# Designing a minibinder against C-lysozyme inhibitor

The target is C-lysozyme inhibitor from Salinisphaera orenii.

Target sequence: MAAWFARRLVLPQNGARRGLARRDDRADSIPAEEDDAMNRTRLIRAAALLALVSTAAGATAAEGDESLYPSELRQQRPAVAAQYQAMIEPVADEHGWVEDGGTETPISRITLDGSEYVVLSGCKPHDCSAESLVTLLRPGGDAAVGALAVNRGDAGFGPKRSTLTWLGEPDRAERRFIAAYLFR

Starting binder: MPRRITIDIEEGIAAARRILASGADLTPDERARIERALRIHERAPGDEENNRRIRNFLLALHDAFEERQ

Folding the sequences together gives this model.
Amino acid sequence: MAAWFARRLVLPQNGARRGLARRDDRADSIPAEEDDAMNRTRLIRAAALLALVSTAAGATAAEGDESLYPSELRQQRPAVAAQYQAMIEPVADEHGWVEDGGTETPISRITLDGSEYVVLSGCKPHDCSAESLVTLLRPGGDAAVGALAVNRGDAGFGPKRSTLTWLGEPDRAERRFIAAYLFR
Amino acid sequence: MPRRITIDIEEGIAAARRILASGADLTPDERARIERALRIHERAPGDEENNRRIRNFLLALHDAFEERQ
Repeated sequence: MAAWFARRLVLPQNGARRGLARRDDRADSIPAEEDDAMNRTRLIRAAALLALVSTAAGATAAEGDESLYPSELRQQRPAVAAQYQAMIEPVADEHGWVEDGGTETPISRITLDGSEYVVLSGCKPHDCSAESLVTLLRPGGDAAVGALAVNRGDAGFGPKRSTLTWLGEPDRAERRFIAAYLFR
Repeated sequence: MPRRITIDIEEGIAAARRILASGADLTPDERARIERALRIHERAPGDEENNRRIRNFLLALHDAFEERQ
């Protein structure tokens, strides 16, 4: 059993929370929107940073906002693909869906401690509540860090448990952001 | 070797209550989310979506707080 009561932390995620659209309603939250009606709070506003003006004609519209999915980003940027693959390597055999990214949401951008990150999000096809993956691409695309969350009972029986696997050794601020993202 | 932590809903509820009671340095948003999740659990303890959020959030939050030591 881990102790939940670490020493008090003064948590000035100031750079991350400077209104650079990290959270719903100005929090450092992920744009991935809620499940059903039970959680209306947006954790992340980063998708708003990716939104661009749609023309009044609507024809050039929404796609001018550049909704880019994680797998498309990896196809366009081999260095990103390499960092992502290195990050997921320890879990890819047991969770094969991570190699293709699974069911994805559009990428978003956030600021942590004054540096811009890209957020990639995916989940297991047809089983998204059971397995999901969040990835942060560090500035310059020089590393990927993240977490795999698994929510299952033992052999499909027994009480549900959650297992979190940290990937790529995210630092404290990165882990705190990922925690907020997983709560959504 | 990636770090892994596993928790069930009973462990999550107990941890959430300890964090709230301890005066942990939570943001107002973190506190509100924990309190809301606990209220939902009291009214609907079988709500698996809420239980999943409790487990996932407290796993990740616990790890972030533990490193402060």

All structures and binding effects here are computed predictions, which only experiments could confirm.

## The binder's helices and strand

Q: Glu11, in the binder's first helix, has no steady contact with the target. What does Glu11→Phe do?

A: The design ranks worse than the start, which remains the best design so far. No reliable bound arrangement emerges, so contacts cannot explain the result.

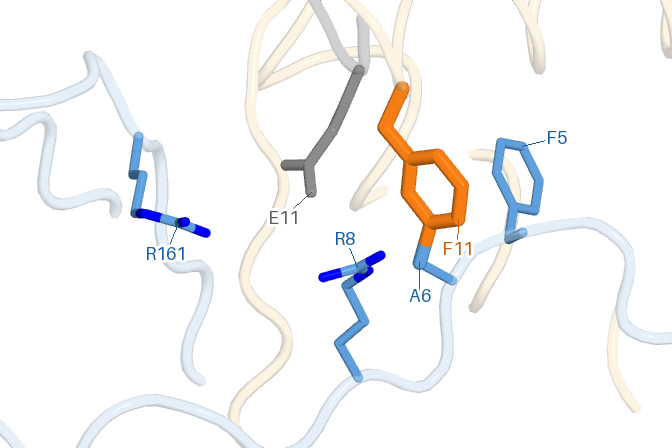
Glu11→Phe near target Phe5, Arg8 and Arg161, with the old side chain gray, the new one orange and target residues blue. Only one of the repeated predictions is pictured each time, with dashes for its possible hydrogen bonds; some don't hold up in repeat predictions, and the text doesn't count them.

Q: Binder Arg55, in the third helix, hydrogen-bonds to target Asn151 and Ser162 and lies against Lys160 through Ser162. What happens with Arg55→Glu?

A: Predicted binding is about unchanged, so Arg55 stays. The binder shifts, and Glu55 keeps a bond to Ser162 while forming a salt bridge with target Arg152. Gains and losses, here and elsewhere, may cancel.

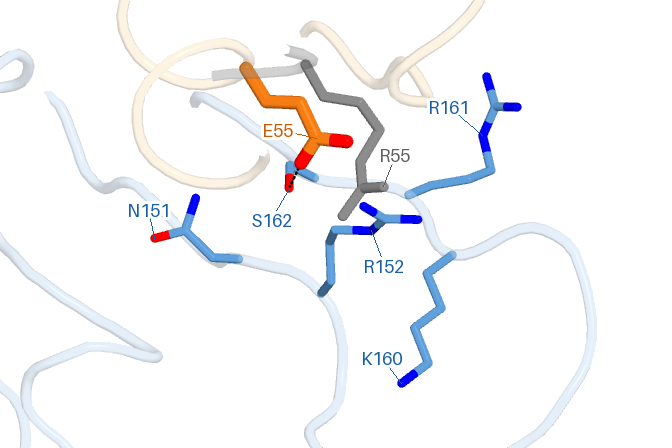
Arg55→Glu with target Asn151, Arg152, Lys160, Arg161 and Ser162.

Q: Glu30, in the binder's second helix, forms a salt bridge with target Arg176. How does Glu30→Asn fare?

A: The mutation is predicted to weaken binding and is dropped. The binder cannot be placed with confidence, but losing the charge that pairs with Arg176 is a plausible cause.

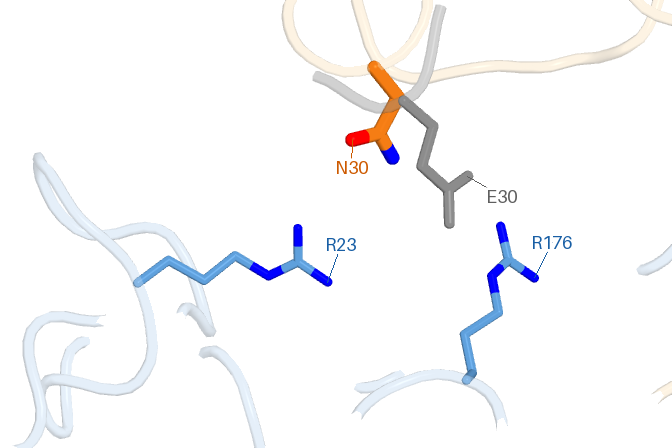
Glu30→Asn, overlaid on the earlier pose, with target Arg23 and Arg176.

Q: Ile7, in the binder's strand, makes a backbone hydrogen bond with target Ser162. What follows from Ile7→Trp?

A: The design ranks about the same, and Ile7 is retained. The bond survives a shift in pose, and the tryptophan ring finds no steady partner. A backbone bond can probably tolerate quite different side chains.

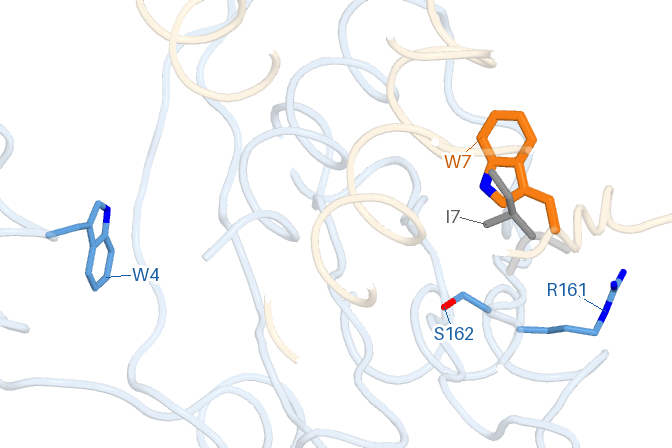
Ile7→Trp with target Trp4, Arg161 and Ser162.

Q: Asn56, in the binder's third helix, hydrogen-bonds to target Ser162. What is the effect of Asn56→Leu?

A: The modelled interaction gets stronger, making this the best design so far. The binder repositions, and Leu56 rests against target Ala149 and Ser162. Covering these small strand residues with a nonpolar side chain seems worth more than the hydrogen bond.

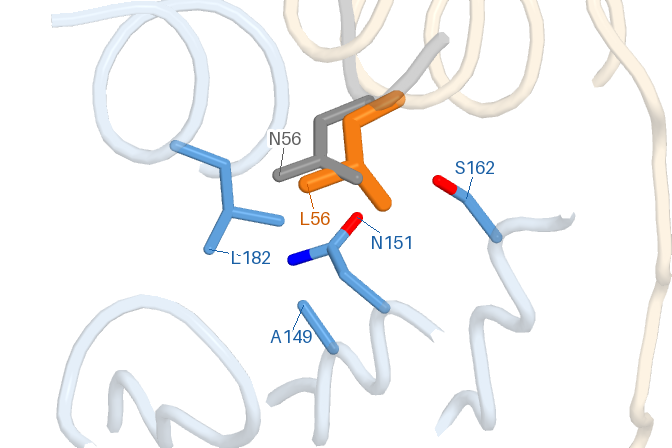
Asn56→Leu with target Ala149, Asn151, Ser162 and Leu182.

Q: Further along that helix, binder Asp63 hydrogen-bonds to target Trp166 and pairs with Arg175. How does Asp63→Asn compare?

A: It is predicted to destabilize the complex, so Asp63 stays. In a shifted pose, Asn63 touches Trp166 and hydrogen-bonds to Arg175. The two side chains are similar in size, which points to the missing negative charge.

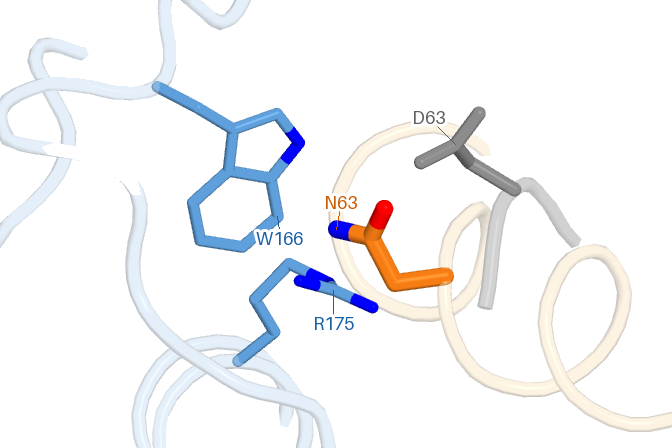
Asp63→Asn with target Trp166 and Arg175, the old binder overlaid on the new pose.

Q: Binder Arg33, in the second helix, leans on target Phe183. What does Arg33→Trp bring?

A: This design ranks worse and is set aside. Trp33 meets target Ala180 instead, and as the binder moves, its Arg53 also loses Phe183. The bulky ring may disturb packing against this target helix.

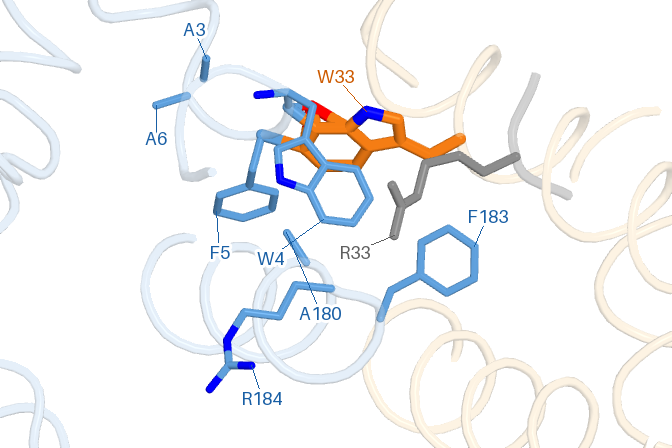
Arg33→Trp with target Trp4, Phe5, Ala180, Phe183 and Arg184.

Q: In the binder's strand, Arg4 forms a salt bridge with target Glu94, touches Thr163 and hydrogen-bonds to Thr165. What happens with Arg4→Asp?

A: The modelled interaction gets much weaker, and Arg4 is kept. Both threonine contacts persist, but the salt bridge goes, the pose changes, and binder Arg3 loses its backbone bond to target Trp166. A negative charge near Glu94 may loosen the strand pairing.

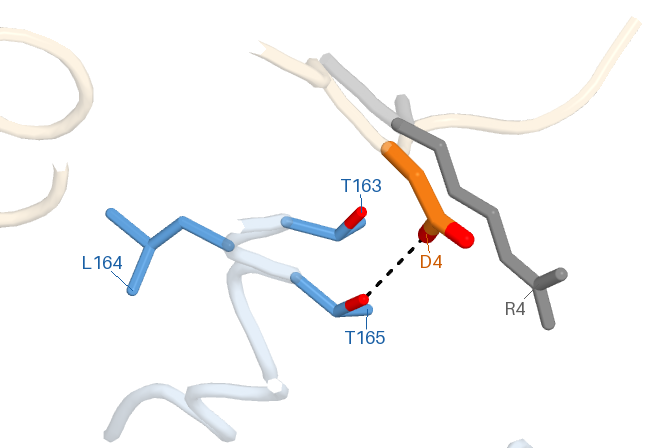
Arg4→Asp with target Thr163, Leu164 and Thr165, the old binder overlaid on the new pose.

## Side chains facing the target's sheet and helix

Q: Binder Leu56 sits against target Ala149 and Ser162. How does Leu56→His fare?

A: It is predicted to diminish binding, so leucine stays. The binder shifts, and His56 leaves those residues to touch and hydrogen-bond with target Asn151. As with asparagine, a polar bond appears to be a poor substitute for nonpolar packing here.

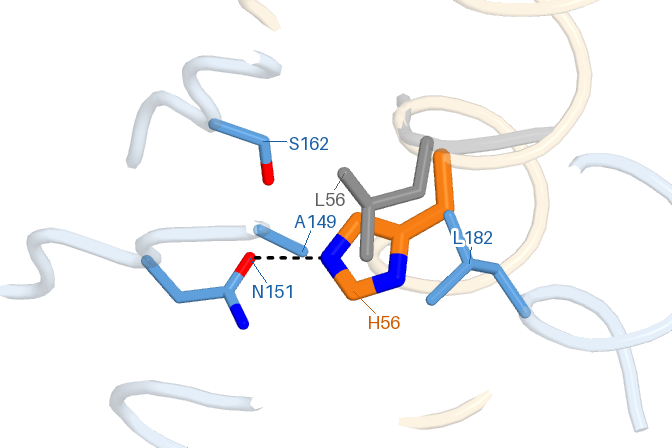
Leu56→His with target Ala149, Asn151, Ser162 and Leu182, the old binder overlaid on the new pose.

Q: Next door, binder Phe57 covers target Ala179, Ala180 and Phe183. What does Phe57→Leu do?

A: The design ranks far worse and is discarded. In the altered pose, Leu57 reaches only Phe183. Alanines leave a shallow surface on the target helix, which a broad ring probably fills better than leucine.

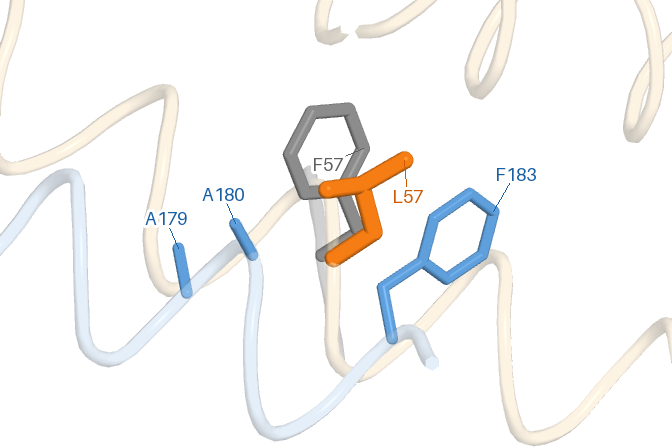
Phe57→Leu with target Ala179, Ala180 and Phe183.

Q: Ile5, in the binder's strand, shares a backbone hydrogen bond with target Leu164. What follows from Ile5→Ala?

A: The mutation is predicted to strengthen binding and joins Leu56 in the best design so far. The backbone bond remains, and binder Leu59 gains contact with target Thr163. These small differences do not clearly explain the gain.

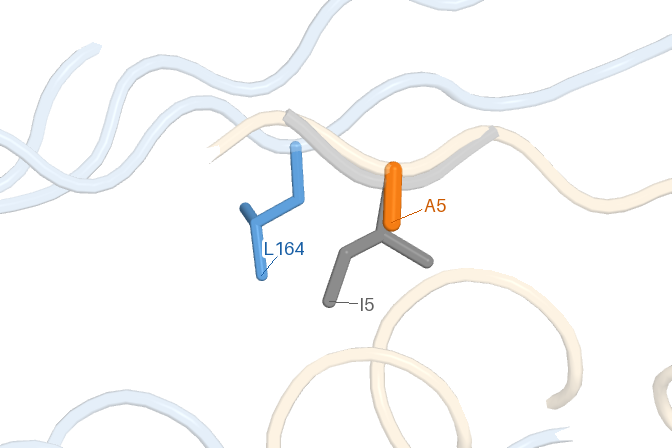
Ile5→Ala with target Leu164, the old binder overlaid on the new pose.

Q: Binder Arg33 still lies against target Phe183. What is the effect of Arg33→Leu?

A: It is predicted to boost binding greatly, and this becomes the best design so far. Leu33 contacts both Ala180 and Phe183. Elsewhere, binder Asp25 pairs with target Arg172, and binder Thr6 trades target Arg161 for Ser162 and Thr163. Leucine likely suits this nonpolar patch because it lacks both arginine's charge and tryptophan's bulk.

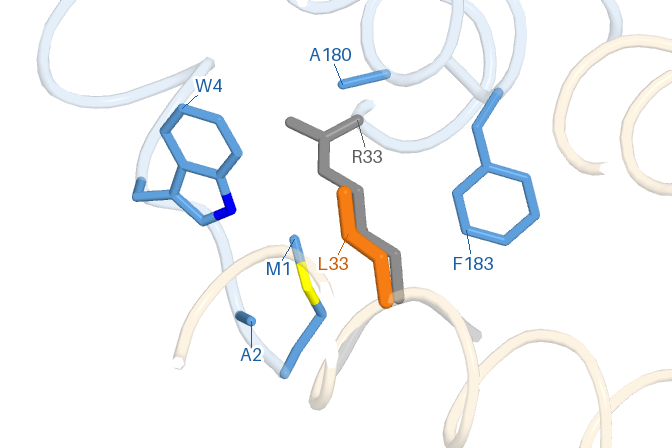
Arg33→Leu with target Trp4, Ala180 and Phe183, the old binder overlaid on the new pose.

## Binder loops, helices and strand

Q: Gln69, at the binder's C-terminus, has no lasting target contact. How does Gln69→Arg compare?

A: The ranking hardly moves, so Gln69 stays. Arginine finds no steady partner either, which probably explains the indifference.

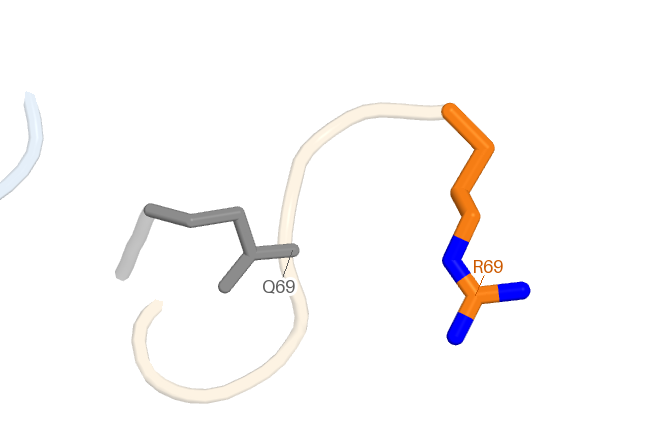
Gln69→Arg, the old binder overlaid on the new pose, with no target residue close enough to draw.

Q: Asp8, in the loop after the binder's strand, touches target Arg161 and forms a salt bridge with it. What happens with Asp8→Thr?

A: The modelled interaction stays about as strong, and Asp8 is retained. Thr8 nestles against target Pro159 and Arg161. Either this packing compensates, or the salt bridge contributes little.

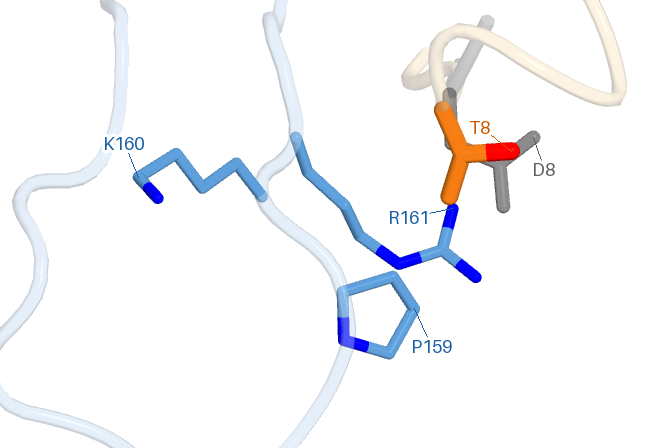
Asp8→Thr with target Pro159, Lys160 and Arg161.

Q: Binder Leu61, in the third helix, touches target Ala179. What does Leu61→Ile do?

A: It is predicted to destabilize the complex and is not kept. Ile61 still touches Ala179 and binder Phe65 gains target Arg172, but binder Thr6 slips from target Ser162 and Thr163 back to Arg161. Isoleucine branches close to the backbone and may fit this helix less well.

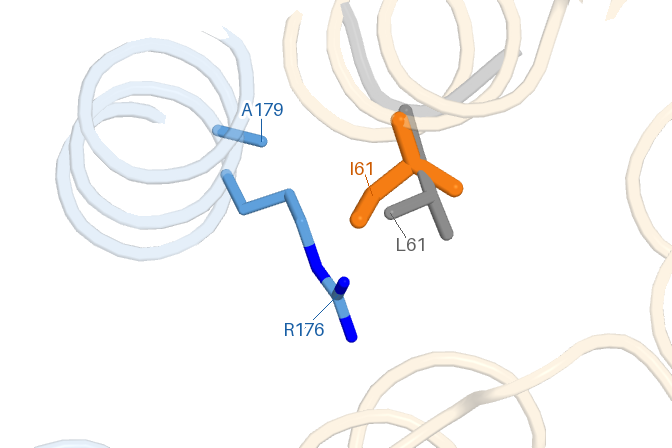
Leu61→Ile with target Arg176 and Ala179.

Q: Ser22, in the binder's first helix, makes no steady contact with the target. How does Ser22→Glu fare?

A: Predicted binding is essentially the same, so Ser22 stays. Glu22 also engages nothing, and its charge is probably too distant to matter.

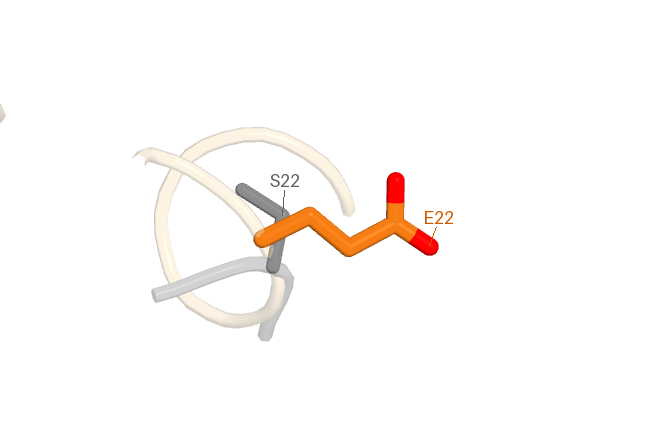
Ser22→Glu, the old binder overlaid on the new pose, with no target residue close enough to draw.

Q: Binder Leu59, in the third helix, rests on target Thr163 and Leu164. What follows from Leu59→Glu?

A: The design ranks far worse, and Leu59 is kept. No dependable pose emerges to inspect. A likely cause is the cost of burying a charge against nonpolar Leu164.

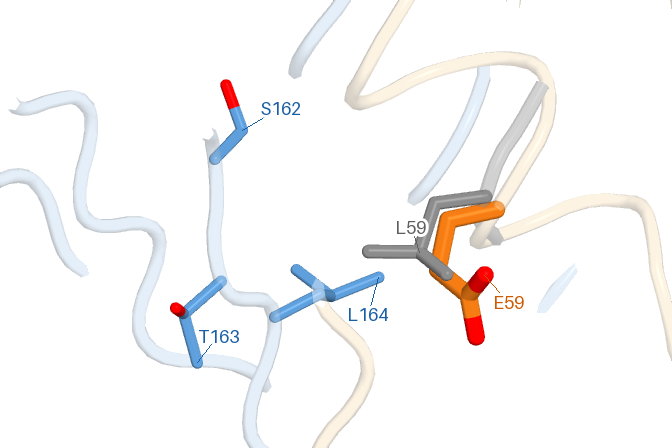
Leu59→Glu with target Ser162, Thr163 and Leu164.

Q: Binder Ala5 holds the backbone bond to target Leu164. What is the effect of the reversal Ala5→Ile?

A: It ranks about the same, so Ala5 stays. Ile5 keeps the bond and also touches target Trp166, while binder Asp8 gains target Pro159. Alanine's earlier advantage does not recur now that Leu33 is present, so it may depend on context.

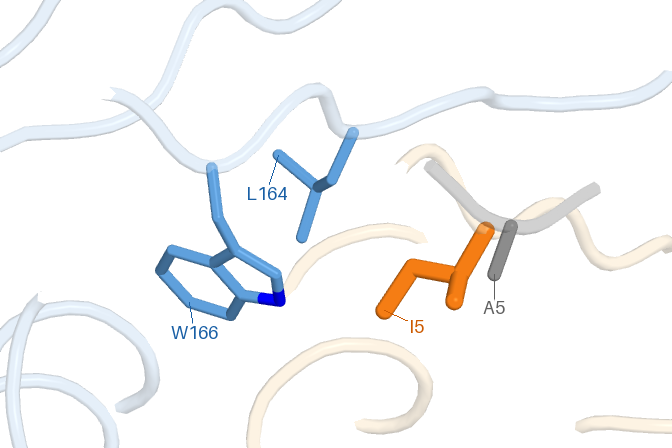
Ala5→Ile with target Leu164 and Trp166.

## The whole interface

The best design overall carries Ile5→Ala + Arg33→Leu + Asn56→Leu. It ranks far better than the start, and its interface is predicted with confidence.

Final binder: MPRRATIDIEEGIAAARRILASGADLTPDERALIERALRIHERAPGDEENNRRIRLFLLALHDAFEERQ

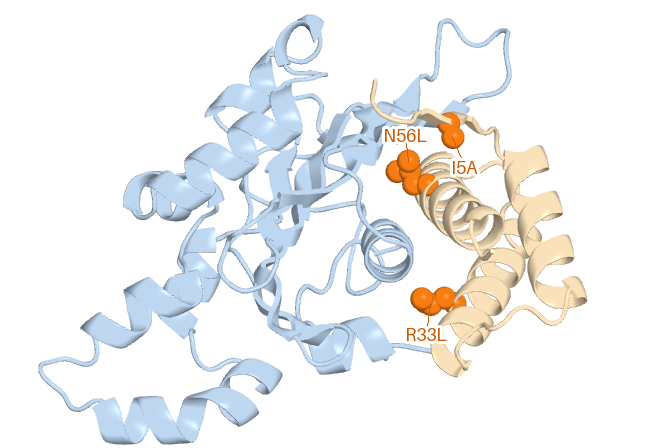
The final complex, with the target pale blue, the binder pale orange and side chains that differ from the start as orange spheres.

The predictions favor a binder strand that pairs with the target's own, through backbone bonds from binder positions 3, 5 and 7 to target Trp166, Leu164 and Ser162. Side chains at 5 and 7 have some latitude, whereas position 4 strongly prefers arginine to aspartate.

They also favor nonpolar side chains of the right shape. Binder Leu33 and the aromatic Phe57 cover the target helix around Ala180 and Phe183, with Leu61 beside Ala179. In the final design, binder Leu56 reaches target Ala149, Ser162, Leu164 and Leu182, while binder Leu59 lies on Thr163 and Leu164.

Around this core, acidic binder residues meet target arginines: Glu30 pairs with Arg176, and Asp63 with Arg175. Binder Asp25, Glu67 and Glu11 also form salt bridges in the final model. Charge seems less critical at binder positions 8 and 55, and the substitutions at 22 and 69 make little difference.

The predictions argue against neutralizing binder positions 30 or 63, placing an acid at 4 or 59, or using polar residues at 56. They likewise disfavor phenylalanine at 11, tryptophan at 33, isoleucine at 61 and shrinking Phe57 to leucine.